# Edits to a minibinder against a Nematocida Golgin subfamily A member 7/ERF4 domain-containing protein

Target sequence: MSIVYIPALTRNSLTTFEETLPSPLYARVSENEWKEIIICLNQYLFKRRDKLLFKVLAPVLIGNILRSITNAYVDKQVQKYLAKKNLILSHRGIHIHHPKDRQYSGIDVSIYSSVSSPINIQ

Starting binder sequence: SRAFLEAVKANPGKANKEEFRALIEGMRDISDELYDDFSEDARREIASILGRAEGLVDDYYERGLGTRDEFVDAFSRLFVRWVELAKEVL

All structures and binding outcomes described here were predicted by computation rather than measured.

## Candidate 1: F4->N and L23->E

Following F4->N and L23->E, the complex was predicted to be less stable than with the starting design, which remained the incumbent. Binder F4, in helix 1, had rested on target I65, and binder L23, in helix 2, on target L57, I62 and L66. The candidate could not be placed reliably. Polar groups probably suited this greasy surface poorly, though neither edit was tested alone.

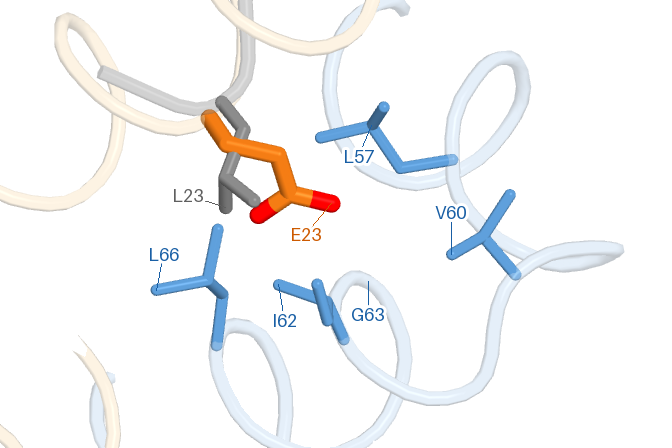
L23->E beside target L57, I62 and L66, with the old side chain gray, the new one orange and target residues blue. Only one of the repeated predictions is pictured each time, with dashes for its possible hydrogen bonds; a bond that most other predictions lack is treated as absent in the text.

## Candidate 2: L34->Y

Owing to L34->Y, the modelled complex weakened, and the edit was dropped. Binder L34, in helix 2, had lain against the ring of target Y73. Tyrosine brought a rigid ring and a hydroxyl that may have been hard to accommodate, but without a dependable pose that remained a guess.

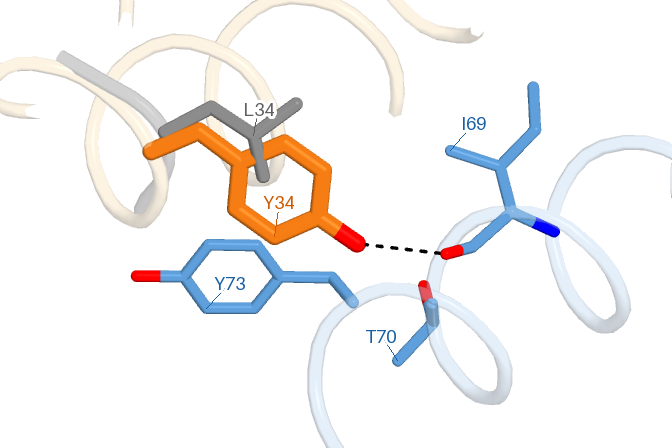
L34->Y with target I69, T70 and Y73.

## Candidate 3: L90->F

As a variant of the incumbent, L90->F was a weaker predicted binder and was set aside. L90, in the loop ending the binder, had nestled among target I69, A72 and Y73. No convincing arrangement emerged for the candidate. Since phenylalanine is also hydrophobic, the trouble more likely lay in its size or flat shape.

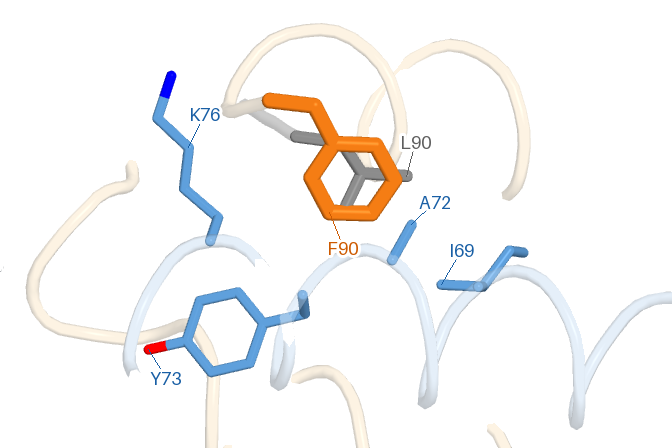
L90->F with target I69, A72, Y73 and K76.

## Candidate 4: L34->A and L90->Q

Compared with the incumbent, L34->A with L90->Q was predicted to reduce affinity, and neither was kept. Both binder leucines had touched target Y73. The new contacts were uncertain, but shortening one side chain and making the other polar plausibly stripped hydrophobic cover from that ring.

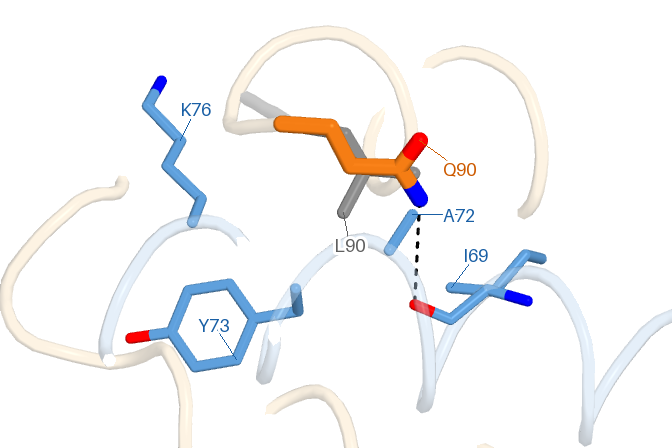
L90->Q beside target I69, A72, Y73 and K76.

## Candidate 5: V83->W

Binding was evaluated for V83->W, which hurt it in the prediction, so valine stayed. Binder V83, in helix 4, had met target I69, as had its neighbours W82 and A86. The candidate had no trustworthy pose. An indole may simply have been too large for such a closely shared spot.

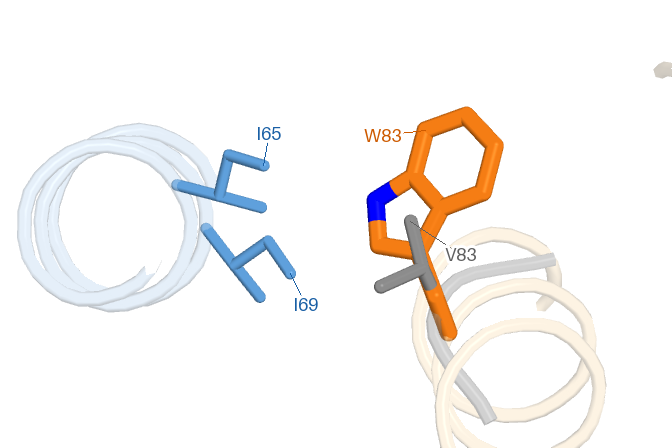
V83->W with target I65 and I69.

## Candidate 6: N11->V and L34->W

Computationally, the binder carrying N11->V and L34->W bound comparably to the incumbent, which kept its place. In helix 1, binder N11 had touched target V60 and L61, whereas valine met I62 and I65. Binder W34 retained target Y73 and also reached I69.

Elsewhere, binder V8, E19 and A22 picked up target I65, V60 and L57, respectively. Against that, binder F79 left target I62 and I65, and binder E33 lost its backbone hydrogen bond to target Y73. The gains and losses apparently cancelled. That tryptophan fitted here also argued against bulk alone as the problem with L34->Y.

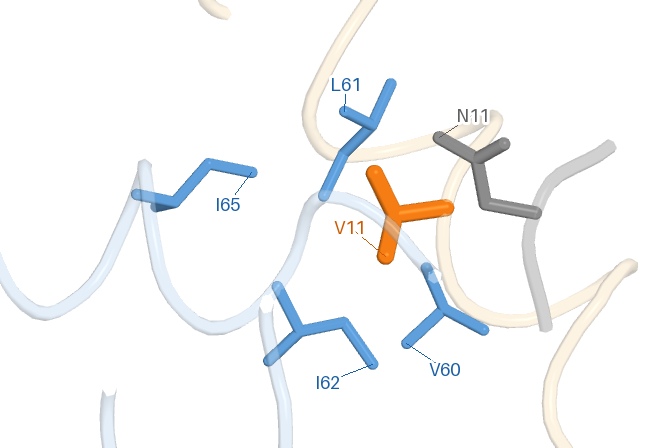
N11->V with target V60, L61, I62 and I65, the old binder superimposed on the new pose.

## Candidate 7: A22->L and I30->Y

Following A22->L and I30->Y, both in helix 2, the computed complex was less stable, and the pair was discarded. Binder A22 had only grazed target L53 and L57, while binder I30 had sat against target L66. Either enlargement could have crowded the interface, but the pose was too uncertain to tell.

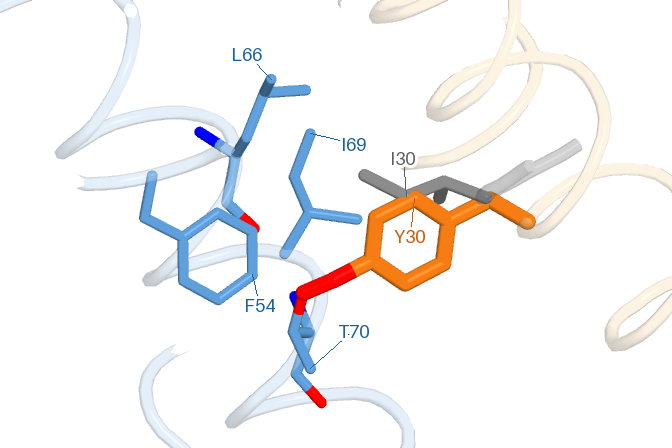
I30->Y with target F54, L66, I69 and T70.

## Candidate 8: L90->W

With L90->W, the predicted complex weakened, and the incumbent stood. It was unclear where the indole would lie, or whether the leucine's contacts with target I69, A72 and Y73 survived. Together with L90->F, this suggested that the site preferred a branched aliphatic side chain to an aromatic one.

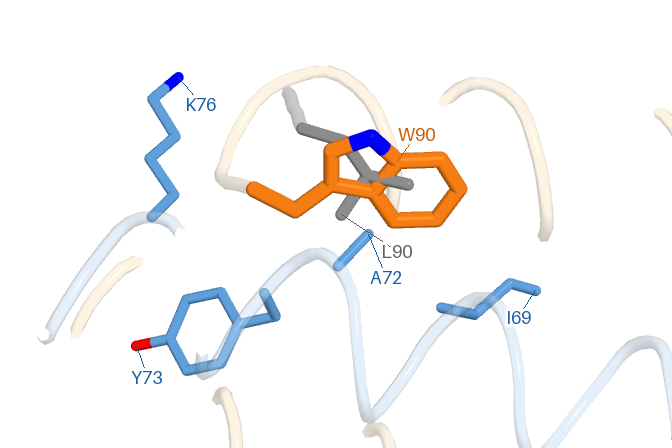
L90->W near target I69, A72, Y73 and K76.

## Candidate 9: I30->K and L90->G

The variant with I30->K and L90->G was expected to bind more weakly than the incumbent and went no further. Lysine put a charge where binder I30 had met target L66, and glycine removed the side chain that had covered target I69, A72 and Y73. Either could have been costly, and no reliable model of the complex was available to separate them.

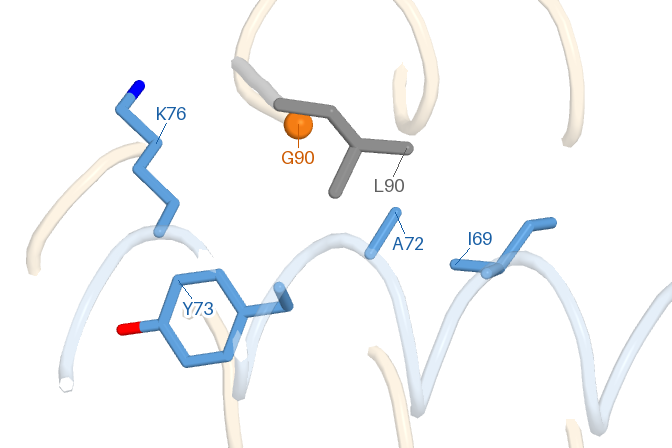
L90->G with target I69, A72, Y73 and K76, the variant superimposed on the earlier design's pose.

## Candidate 10: W82->L and A86->I

Relative to the incumbent, W82->L with A86->I was predicted to lower affinity, so helix 4 was left alone. Binder W82 had spanned target L66 and I69, with binder A86 also against I69. The candidate found no well-defined position. Leucine may have covered too little surface, or isoleucine may have needed more room than alanine had occupied.

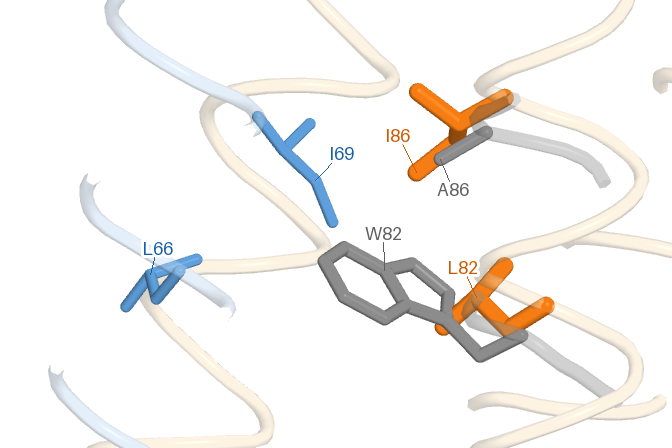
W82->L and A86->I with target L66 and I69.

## Candidate 11: F4->Y and I30->K

When F4->Y and I30->K were evaluated together, they hurt predicted binding and were dropped. They added a hydroxyl to the ring that had touched target I65 and a charge near target L66. The new geometry was unresolved. Both candidates containing K30 had fared worse, consistent with a penalty for burying charge, although each carried another edit.

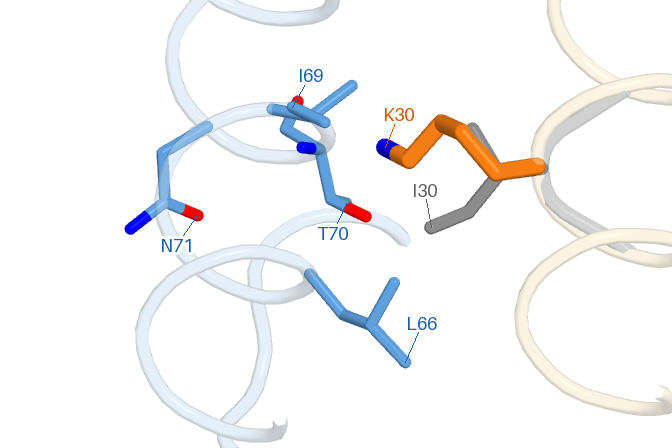
I30->K with target L66, I69 and T70, the variant overlaid on the earlier design's pose.

## Candidate 12: E33->L

Computationally, the binder carrying E33->L bound more favorably than the incumbent and replaced it. Binder E33, in helix 2, had made a backbone hydrogen bond to target Y73. Leucine instead lay against target Y73 and K47. Lysine has a long hydrocarbon stem beneath its charge, and that stem and the tyrosine ring probably offered a good seat for a nonpolar side chain.

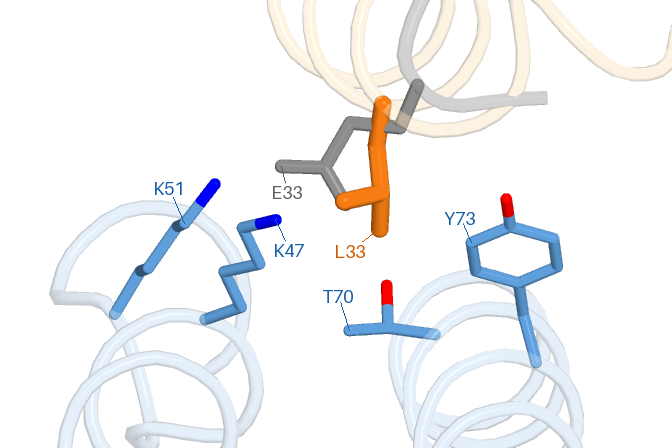
E33->L with target K47, K51, T70 and Y73.

## Candidate 13: A22->V and V89->I

Following A22->V and V89->I, the modelled complex was about as stable as the new incumbent's, and neither edit was retained. Binder A22 had merely brushed target L53 and L57, whereas valine settled against L57. At the end of helix 4, binder I89 preserved the backbone hydrogen bond that V89 had made to target K76, but binder L90 lost its own bond to that residue. That loss may have offset the added packing.

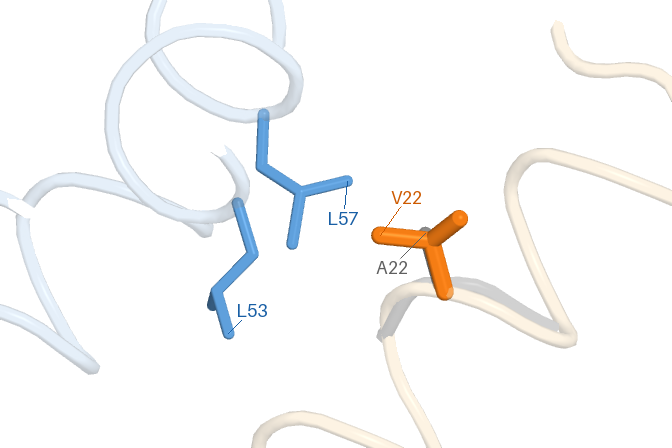
A22->V with target L53 and L57.

## Candidate 14: P12->F and L34->M

Owing to P12->F and L34->M, the predicted complex strengthened greatly, and this candidate became the incumbent. Binder P12, in helix 1, had touched target I62 in the starting design but by now had no consistent partner. Phenylalanine reached target P59 and I62. Binder M34 kept the leucine's contact with target Y73 and added I69.

Binder E19 also came to rest on target A58 and hydrogen-bonded to its backbone, while binder D37 gained a hydrogen bond to target Q77. A broad ring at one end of the interface and a flexible methionine at the other may have seated the whole binder better, but their contributions could not be separated.

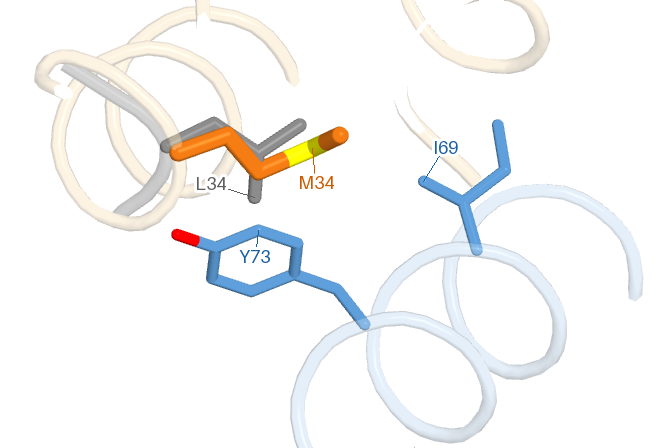
L34->M with target I69 and Y73.

## Candidate 15: E19->D and L23->T

As a variant of the incumbent, the design with E19->D and L23->T was a stronger predicted binder, and both helix 2 edits were carried forward. The shorter binder D19 kept the packing and hydrogen bond at target A58 and added P59 in the same loop. Binder T23 held only target I62, giving up the leucine's contacts with L57 and L66.

Farther along the helix, binder E25 met target L53 and binder D29 formed a salt bridge with target K51, while in helix 1, V8 lost target I62. The smaller side chains perhaps let helix 2 settle closer. Position 23 evidently tolerated a small neutral polar residue in this pairing, so any harm from the earlier glutamate more likely reflected charge or length.

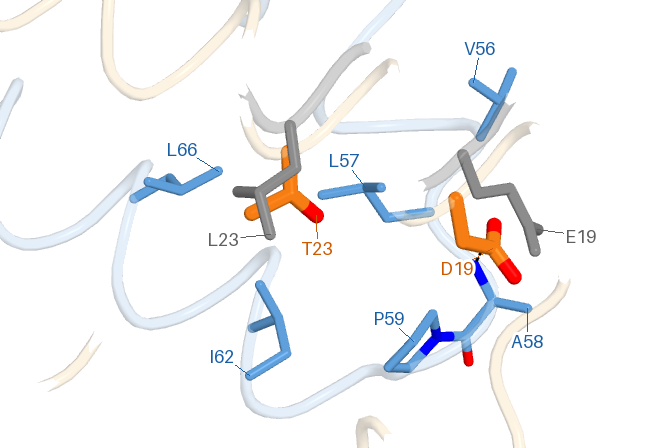
E19->D and L23->T with target L57, A58, P59, I62 and L66.

## Candidate 16: D19->S and M27->Q

Compared with the incumbent, D19->S with M27->Q was predicted to leave affinity about unchanged, and the pair was not adopted. Binder S19 traded the aspartate's contacts with target A58 and P59 for a hydrogen bond to the backbone of target L57. Binder position 27, also in helix 2, skimmed target L66 both before and after. Binder V8 and F12 regained target I62 and P59, respectively, which may have compensated for the packing lost at position 19.

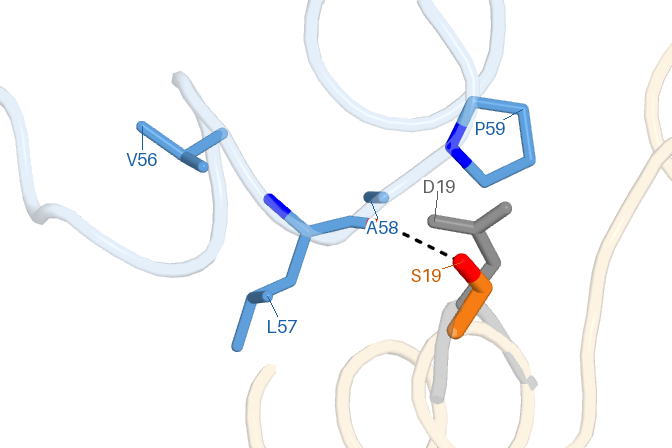
D19->S with target V56, L57, A58 and P59.

## The final design: P12->F, E19->D, L23->T, E33->L and L34->M

Candidate 15 was the best overall. It ranked far above the starting design, and its interface was predicted with confidence.

Final binder sequence: SRAFLEAVKANFGKANKEDFRATIEGMRDISDLMYDDFSEDARREIASILGRAEGLVDDYYERGLGTRDEFVDAFSRLFVRWVELAKEVL

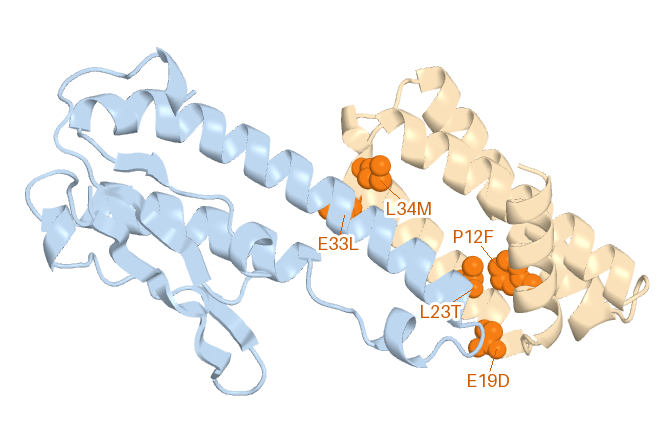
The whole final complex, with the target pale blue, the binder pale orange and the side chains that differ from the start as orange spheres.

## What this target wants from a binder

The predictions favored a hydrophobic face against target I62, I65, L66, I69 and Y73. The binder supplied it with aromatic F4, F79 and W82, aliphatic I30 and L90, and compact V83 and A86. Leucine at binder position 33, against target K47 and Y73, was the only improvement traced to a single edit. An aromatic ring at binder position 12 with a flexible methionine at 34 gave the largest step, and the shorter D19 and T23 also helped as a pair.

Around that face, the favored design placed polar contacts: binder N11 and D19 to the backbone of target L61 and A58, binder D29 to target K51, binder D37 to target Y73 and Q77, and the binder's terminal backbone to target K76.

The predictions disfavored phenylalanine or tryptophan at binder position 90, tryptophan at 83 and tyrosine at 34. On the weaker evidence of paired edits, they also argued against charge at 23 or 30, polar groups at 4 or 90, cutting back 34, 82 or 90, and enlarging 30 or 86.